Design review of an antibody Fv against a Cohnella DUF1904 family protein

The starting design is an antibody Fv that sits on its target, a DUF1904 family protein from Cohnella, mainly through its heavy-chain loops.

Target: MPHLYFRGLSVEQVQVIGGSMETELSAIIGCEPSDLMLEVVHTTCVSGGRIAPSYPFVEVAWFERGREVRDAVARCLDRHIRGSGVPEAEVAFRSYRPSDYYANGEPFGADPAETELEALRADNAKLKDDLARARKAAAAATAGSMSTRLRDALRE

Starting design: VH: QVQLVESGGGLVQPGGSLRLSCAASGFDFKLKRMSWVRQAPGKGLEWVSAISGLVDITYYADSVKGRFTISRDNSKNTLYLQMNSLRAEDTAVYYCARLGSLGGFIYALDVWGQGTLVTVSS VL: QSALTQPASVSGSPGQSITISCTGTSSDLVFGPSLSWYQQHPGKAPKLMIYGVSKRPSGVSNRFSGSKSGNTASLTISGLQAGDEADYYCSSYALSKNRFVFGTGTKVEIK

In silico complex, binder last:
């Protein structure tokens, strides 16, 4: 599930935009609106030793879906947030590797590096076996040729 | 009832072009990612292309990049596949399919059309 | 370019259980929660039988079950019936590449 962490916005502000924003985001991402976790994170900002207003900021925690999807999601979030009267907003993405993400104790995917290493090891083993078979076939062919030459020589 | 119906298949010469259509009904078409999947005679399924909802982000299999263009007309609930520079290996039944999101990052092609046959032959 | 390998065929007798394997074979990792299985009868479109590794869509018999261990997924058909004779494809969705990958396909024969 994409987790969307809204900082510097009230629950009421996110509620107002949430319905239409969820519909558009889920269409862009290719999921259901209920797959999106819109979470309002209450923050207290401190600047220069003083309590200051929290800045509107959305962090999207998800699996990477490519630059075009990411750009479209960022523009969609910005349009809805600023269209609701919020003058500025920032959006950032944090992407998980599937092998680092667990649901109910199970990882979402294998480590790509380990998978590639296993594939290369299998290829290497196959090539070594193929070479051994080729050498055996060549040796058999040479032995057969020698037997033929011997037979011809004895006729003479 | 959710339905997808393909059309536009036929016989075409190598190097030719053909445009497939897929009419959708029974769901909010503009919001759903749609895909084309093909199957050569006697062979397995091969994913060809997909297009996102709303913003029309497109994806292609390497075997068709630069030759095929997926598009949609949401006002007509219709998905298209423009196929150019056709080759003999493009001969297949082409299926239109809908991406179903079934919660929790679970993606599957949950609705399929009946397919339309494209034959690329001299 | 299938990254998912299946046996070409599996056979069983009516009433038996059979299992179809699906194994990843490339650096394009695809085994996550989006593993699915499709049934295809001759001349017909594929039908989704299993999604999310082990979940059944409404209307699919509980004789069909799915599982995964490591980079190998399995579809088990229990109580084998004549109507189960078809081709079966596993599929996975590669999130980073936004594409489906289909397995090589398995023909199930009733003998």
């Amino acid at each position: 599930m994409p987790h969307l962490y809204f900082r510097g916005l009230s629950v009421e502000q996110v509620q107002v935009i949430g319905g239409s924003m969820e519909t558009e985001l889920s269409a862009i991402i290719g999921c259901e609106p209920s797959d999106l976790m819109l979470e309002v994170v209450h923050t207290t900002c401190v600047s220069g030793g003083r309590i200051a207003p929290s800045y509107p900021f959305v962090e999207v925690a998800w699996f990477e879906r490519g630059r075009e999807v990411r750009d479209a999601v960022a523009r969609c979030l910005d349009r809805h947030i600023r269209g609701s009267g919020v003058p500025e907003a920032e959006v950032a993405f944090r992407s998980y590797r599937p092998s680092d993400y667990y649901a109910n104790g199970e990882p979402f995917g294998a480590d790509p590096a380990e998978t590639e290493l296993e594939a290369l090891r299998a290829d290497n083993a196959k090539l070594k076996d193929d070479l051994a078979r080729a050498r055996k076939a060549a040796a058999a062919a040479t032995a057969g040729s020698m037997s033929t030459r011997l037979r011809d020589a004895l006729r003479e | 009832q959710v339905q997808l119906v393909e059309s536009g298949g036929g016989l075409v010469q190598p190097g030719g072009s053909l445009r497939l259509s897929c009419a959708a009904s029974g769901f909010d078409f503009k919001l759903k990612r749609m895909s084309w999947v093909r199957q050569a005679p006697g062979k397995g399924l091969e994913w060809v292309s997909a297009i996102s909802g709303l913003v029309d982000i497109t994806y292609y299999a390497d075997s068709v990049k630069g030759r095929f263009t997926i598009s949609r007309d949401n006002s007509k609930n219709t998905l298209y596949l423009q196929m150019n520079s056709l080759r003999a290996e493009d001969t297949a039944v082409y299926y239109c399919a809908r991406l179903g999101s079934l919660g929790g990052f679970i993606y599957a092609l949950d609705v399929w059309g009946q397919g339309t046959l494209v034959t690329v032959s001299s | 370019q299938s990254a998912l390998t299946q046996p070409a065929s599996v056979s069983g007798s009516p009433g038996q259980s059979i299992t179809i394997s699906c194994t990843g074979t490339s650096s394009d990792l695809v085994f996550g929660p989006s593993l699915s299985w499709y049934q295809q009868h001759p001349g017909k479109a594929p039908k989704l039988m299993i999604y999310g590794v082990s979940k059944r869509p409404s209307g699919v018999s509980n004789r069909f079950s799915g599982s995964k261990s490591g980079n190998t997924a399995s579809l088990t058909i229990s109580g084998l019936q004549a109507g189960d004779e078809a081709d079966y494809y596993c599929s996975s969705y590669a999130l980073s590449k936004n594409r489906f990958v289909f397995g090589t396909g398995t023909k199930v024969e009733i003998k």

Binder residues are marked HC (heavy chain) or LC (light chain), unmarked residues are the target's, and numbering is sequential along each chain. CDR-H1 and CDR-H2 lie along the target helix running through Thr23 to Ile29, with HC Ile57 reaching Glu68 and Val69. CDR-H3 covers Gly30 to Glu32, hydrogen-bonds to Asp35 and Arg65, and sets HC Phe105 against Met1, Pro2, Phe63 and Phe108. The light chain also meets Phe63, Arg65 and Phe108. All structures and binding effects here are computed, not measured.

1. Given HC L99P+G103R+F105W and LC G32R, the binder will likely bind far worse than the starting design. The swaps disturb HC Leu99 on Gly30, HC Gly103 near Asp35, HC Phe105 in its hydrophobic patch, and LC Gly32, whose backbone bonds to Phe108. The mutant cannot be placed reliably, so crowding and loop distortion are only guesses. The start remains the working design.

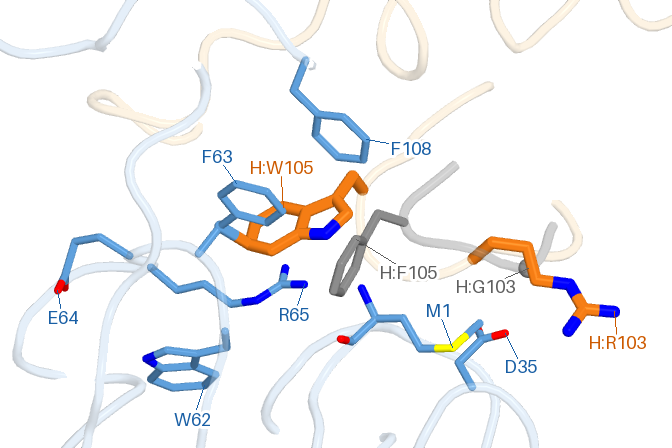
HC F105W+G103R, with old side chains gray, new ones orange, and target residues including Met1, Asp35, Phe63 and Phe108 blue. Here and below, any dashes link polar atoms that lie close in one sampled model; the text goes by what most predictions agree on, which may be fewer bonds.

2. In terms of predicted binding, HC S101P makes the binder inferior to the working design. HC Ser101 rests against Cys31 and Glu32 and hydrogen-bonds to Asp35 and the Glu32 backbone. Proline has neither a hydroxyl nor a backbone NH to donate, which may explain the loss, though no dependable structure confirms it.

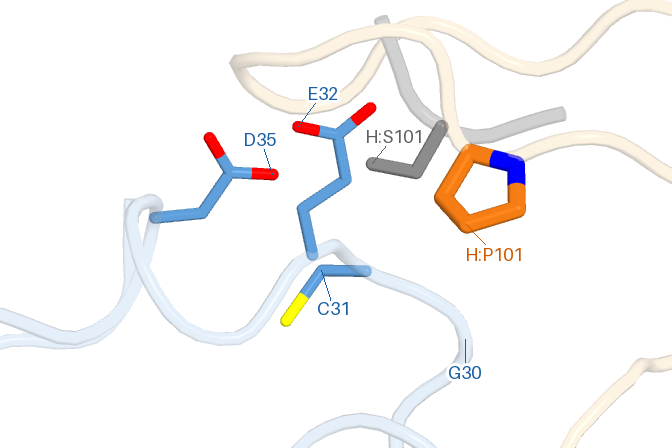
HC S101P beside target Gly30, Cys31, Glu32 and Asp35.

3. Compared with the working design, the binder carrying HC S101N shows a large loss of predicted affinity. Asparagine can still hydrogen-bond, but its longer amide may not fit where serine meets Glu32 and Asp35. Its placement is uncertain, but polarity alone seems insufficient here.

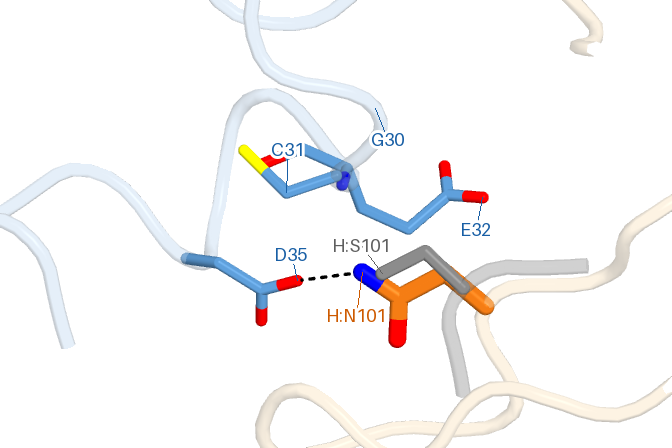
HC S101N beside target Gly30, Cys31, Glu32 and Asp35.

4. The HC G100R mutant shows better modelled binding and becomes the working design. Neither residue holds a lasting contact with the target, but the neighbours shift. The HC Gly103 backbone gains hydrogen bonds to Met1 and Asp35, and HC Gly104 to Arg65, while some packing on Pro2, Gly30 and Glu32 goes. Replacing a flexible glycine may steady CDR-H3 in a useful shape.

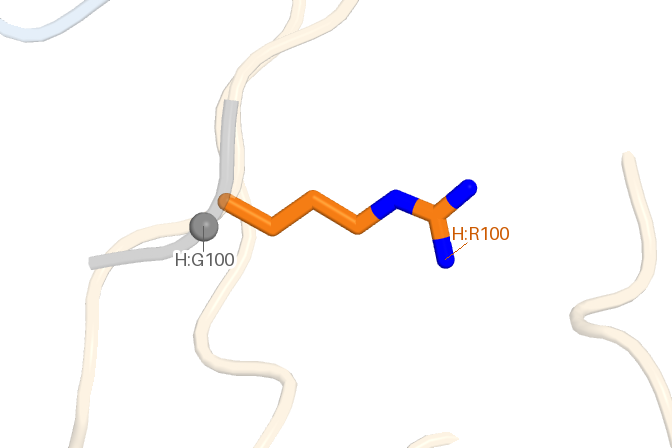
HC G100R, with no target residue close enough to draw.

5. If the binder is given HC G53P+L102P+F105W and LC G32R, it will likely bind far worse. Beforehand, HC Gly53 bonds backbone to backbone with Ala27, HC Phe105 lies against Met1, Phe63 and Phe108, and the other two sites only graze the target. No trustworthy pose emerges. The prolines could distort their loops, but no single swap can be blamed.

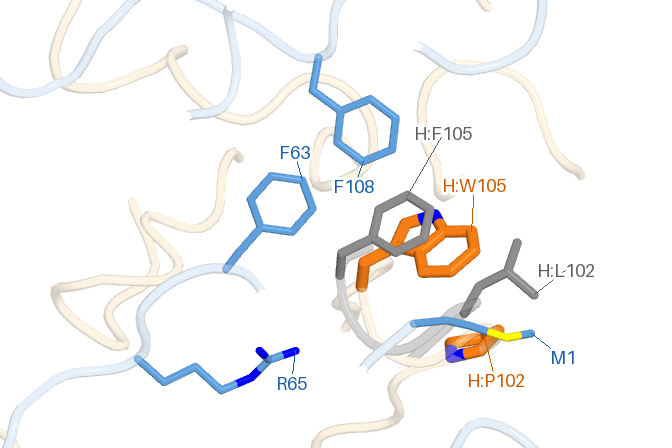
HC L102P+F105W with target Met1, Phe63, Arg65 and Phe108.

6. LC L95A+S96A presumably makes the binder inferior to the working design at binding the target. LC Leu95 leans on Phe63 and Arg65, while LC Ser96 touches Glu64 and shares a backbone hydrogen bond with it. Both alanines merely skim this target loop, suggesting that CDR-L3's close fit matters, though the two swaps are not separated.

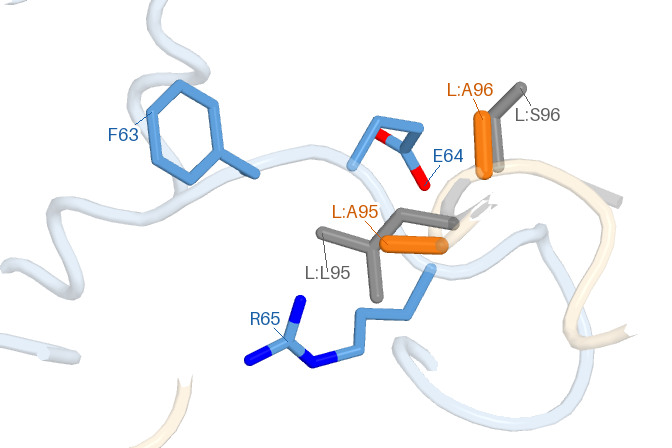
LC L95A+S96A with target Phe63, Glu64 and Arg65.

7. Against the working design, the binder carrying HC V55R+I57L+Y107H and LC S96V shows a steep drop in computed affinity. All four original residues engage the target: HC Val55 at Ile28, HC Ile57 at Glu68 and Val69, HC Tyr107 at Arg65, and LC Ser96 at Glu64. A charge beside hydrophobic Ile28 is one possible cost, but the mutant's position is too uncertain to tell.

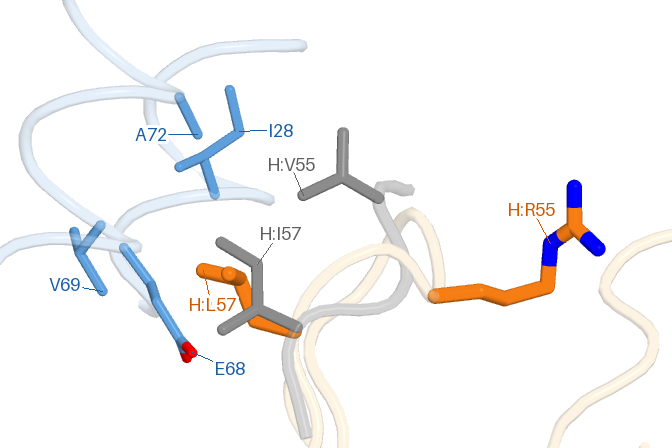
HC V55R+I57L with target Ile28, Glu68, Val69 and Ala72.

8. The HC R33W+L99E mutant shows far better predicted binding, and both swaps are carried forward. Where HC Arg33 only brushes the target, tryptophan spreads over Ile29, Gly30, Arg65 and Val69 and hydrogen-bonds to the Ile28 backbone. HC Glu99 trades leucine's contact with Gly30 for a salt bridge to Arg65. Among other shifts, HC Tyr59 gains a hydrogen bond to Glu68 and HC Gly104 loses its bond to Arg65. Fuller packing and less positive charge near Arg65 could both contribute.

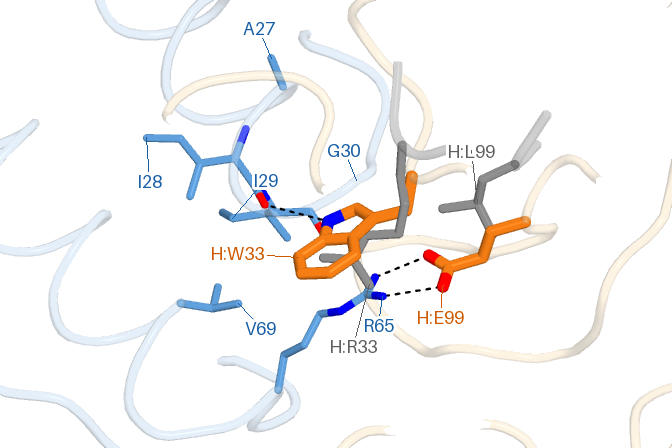
HC R33W+L99E with target Ile28, Ile29, Gly30, Arg65 and Val69.

9. Given LC A94V, the binder will likely bind much as before. Neither alanine nor valine keeps in touch with the target from this CDR-L3 position, so the extra bulk appears to have nothing to act on. The swap is not kept.

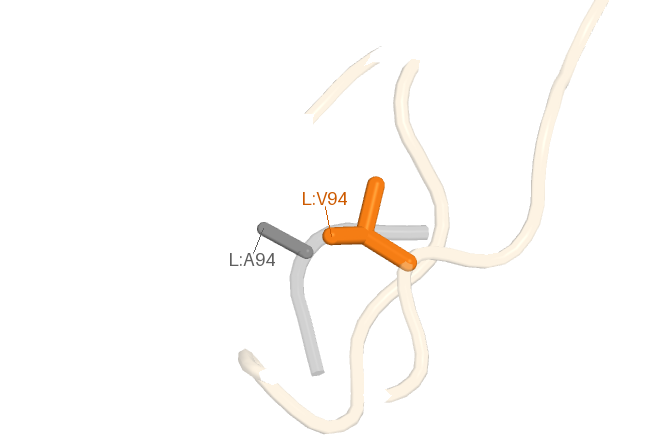
LC A94V, with no target residue near enough to show.

10. For modelled binding, HC L54N puts the binder on par with the working design, which stays unchanged. Leucine lies on Glu24 and Ala27, whereas asparagine moves to Ile28, and HC Val55 loses its contact there. This part of CDR-H2 seems able to meet the helix in more than one way.

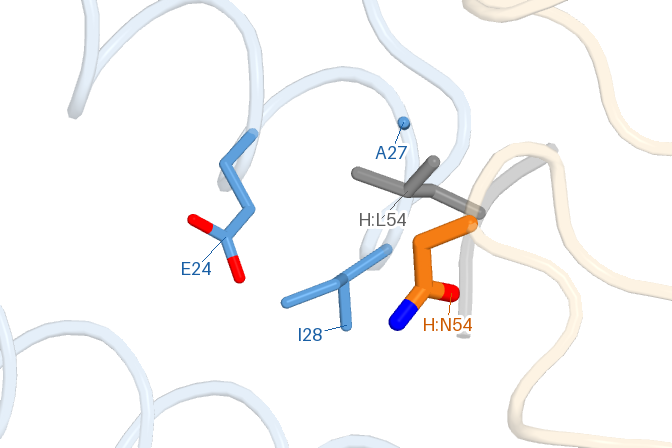
HC L54N with target Glu24, Ala27 and Ile28.

11. Relative to the working design, the binder carrying HC S52A+G53A+F105Y and LC P33K shows essentially no change in expected affinity. HC Tyr105 reaches Met1, Phe63 and Phe108, where phenylalanine by now holds only Phe63, and LC Lys33 meets Phe108 instead of Pro98. HC Ala53 touches Ala27 without glycine's backbone bond, HC Ala52 loses serine's faint contact, and HC Tyr59 lets go of Glu68. Gains and losses may cancel, and the set is not kept.

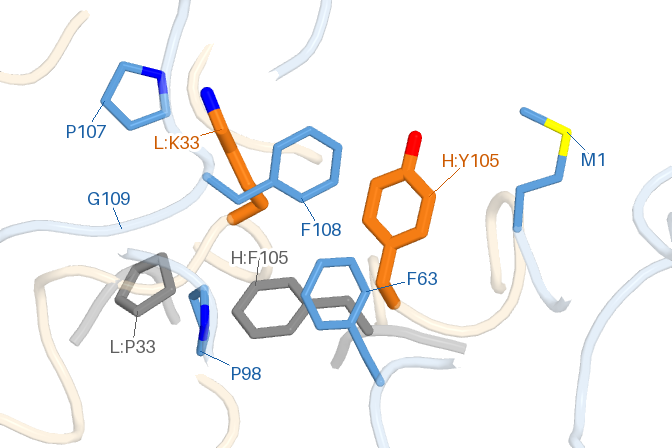
HC F105Y and LC P33K with target residues including Met1, Phe63, Pro98 and Phe108.

12. The mutant with HC S52A+A108Y and LC P33E+K55N shows better computed binding and becomes the working design. LC Glu33 lies against Phe108, replacing proline's contact with Pro98. HC Ala52 stays marginal, and the other two sites are off the target before and after. Elsewhere, HC Arg100 gains a salt bridge to Glu32, HC Trp33 bonds to the Ala27 backbone and HC Leu31 regains Thr23, while HC Ser101 loses a bond to Gly30. The benefit may be largely indirect and cannot be assigned to one swap.

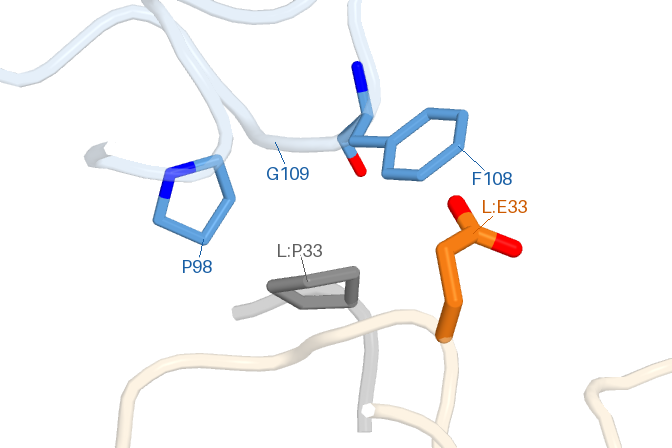
LC P33E with target Pro98, Phe108 and Gly109.

13. If the binder is given HC E99V, it will likely bind about as well, so the glutamate stays. The salt bridge to Arg65 disappears, along with some packing on Arg65 and Val69. In apparent compensation, HC Gly104 hydrogen-bonds to Arg65 and HC Tyr107 engages Ile29 and Gly30. The bridge looks dispensable, which hints that HC Trp33 matters more in mutant 8, although it is never tested alone.

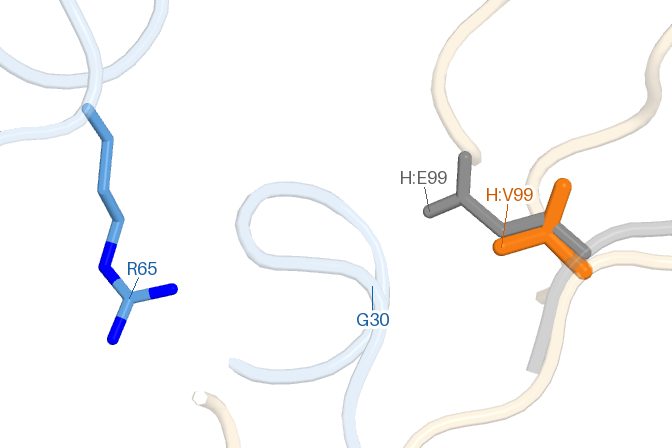
HC E99V with target Gly30 and Arg65.

14. In terms of predicted binding, HC L54F+R100G+G103S+Y107N makes the binder far inferior to the working design. Restoring HC Gly100 removes the salt bridge to Glu32 and may loosen the loop. HC Asn107 hardly reaches Arg65, which tyrosine lies against, and HC Trp33 and HC Glu99 lose Arg65 too. HC Phe54 exchanges Ala27 for Ile28, and new backbone bonds from HC Ser103 to Met1 and Asp35 do not rescue the mutant. Unravelling around Arg65 is a plausible cause.

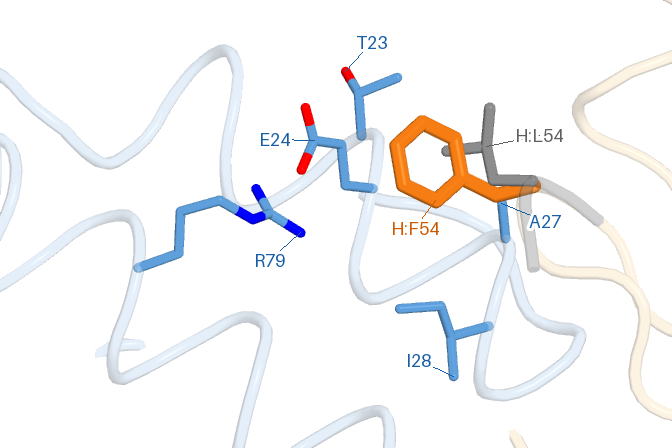
HC L54F with target Thr23, Glu24, Ala27, Ile28 and Arg79.

15. Compared with the working design, the binder carrying HC G53A+R100L shows no real change in modelled affinity and is not adopted. HC Ala53 again replaces the backbone bond to Ala27 with packing, and HC Leu100 gives up the salt bridge to Glu32. New contacts from HC Val55 to Ala72 and HC Gly103 to Asp35 may compensate. Positive charge seems optional at HC position 100.

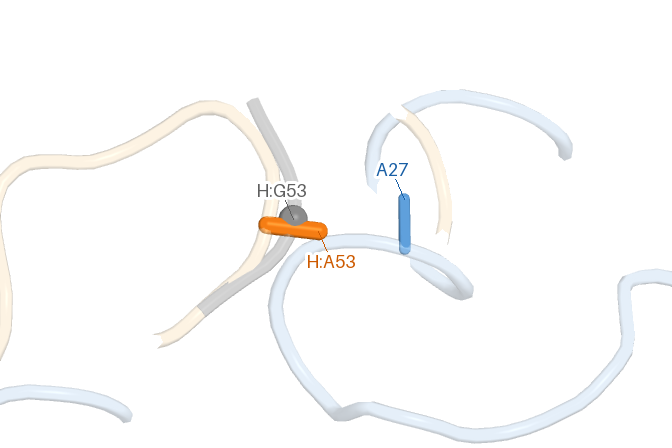
HC G53A beside target Ala27.

16. The HC R100K mutant shows roughly unchanged predicted binding, and arginine is retained. Lysine keeps the charge but only grazes Glu32, with no salt bridge. This fits the idea that the position benefits more from having a side chain than from any particular ion pair.

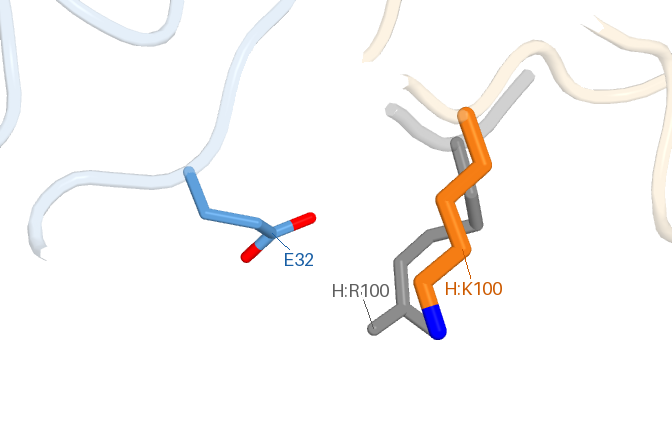
HC R100K beside target Glu32.

17. Given HC L54I, the binder will likely bind no differently, and leucine stays. Isoleucine is similar in size and hydrophobicity, and it covers Glu24 and Ala27 just as leucine does. Contacts gained at Asp35 and Pro98 and lost at Ala119 have no evident net effect.

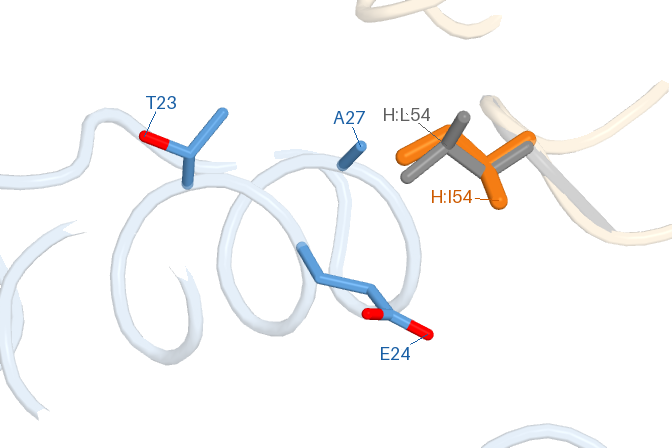
HC L54I with target Thr23, Glu24 and Ala27.

The best design overall is mutant 12, which carries HC R33W+S52A+L99E+G100R+A108Y and LC P33E+K55N. It is predicted to bind far better than the start, with a confidently modelled interface.

Final design: VH: QVQLVESGGGLVQPGGSLRLSCAASGFDFKLKWMSWVRQAPGKGLEWVSAIAGLVDITYYADSVKGRFTISRDNSKNTLYLQMNSLRAEDTAVYYCARERSLGGFIYYLDVWGQGTLVTVSS VL: QSALTQPASVSGSPGQSITISCTGTSSDLVFGESLSWYQQHPGKAPKLMIYGVSNRPSGVSNRFSGSKSGNTASLTISGLQAGDEADYYCSSYALSKNRFVFGTGTKVEIK

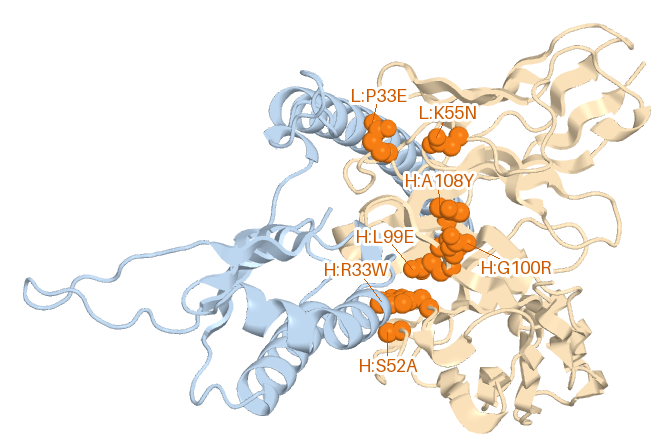
The final complex, with the target pale blue, the binder pale orange and side chains that differ from the start as orange spheres.

The predictions favor a binder that covers the target from Ala27 to Glu32 and surrounds Arg65. HC Trp33 links the two areas with a broad ring and hydrogen bonds to the target backbone. Aromatic HC Tyr107 and LC Tyr93, hydrophobic LC Leu95 and polar LC Asn98 gather around Arg65, where HC Glu99 adds a salt bridge, although valine serves about as well. Aliphatic HC Leu31, HC Val55 and HC Ile57 cover the helices, HC Lys32 pairs with Glu32, HC Tyr59 bonds to Glu68, and an aromatic ring at HC position 105 meets Met1, Phe63 and Phe108.

Within CDR-H3, the predictions favor a small serine at HC position 101 and a residue other than glycine at HC position 100, where arginine, lysine and, in a paired swap, leucine fare alike. HC position 54 accepts leucine, isoleucine or asparagine. They disfavor proline or asparagine at HC position 101 and trimming LC Leu95 and LC Ser96 together. New prolines in the heavy-chain loops, HC F105W, LC G32R and smaller replacements for HC Tyr107 also deserve caution, though each appears only in combinations predicted to bind far worse, so its own cost is unknown.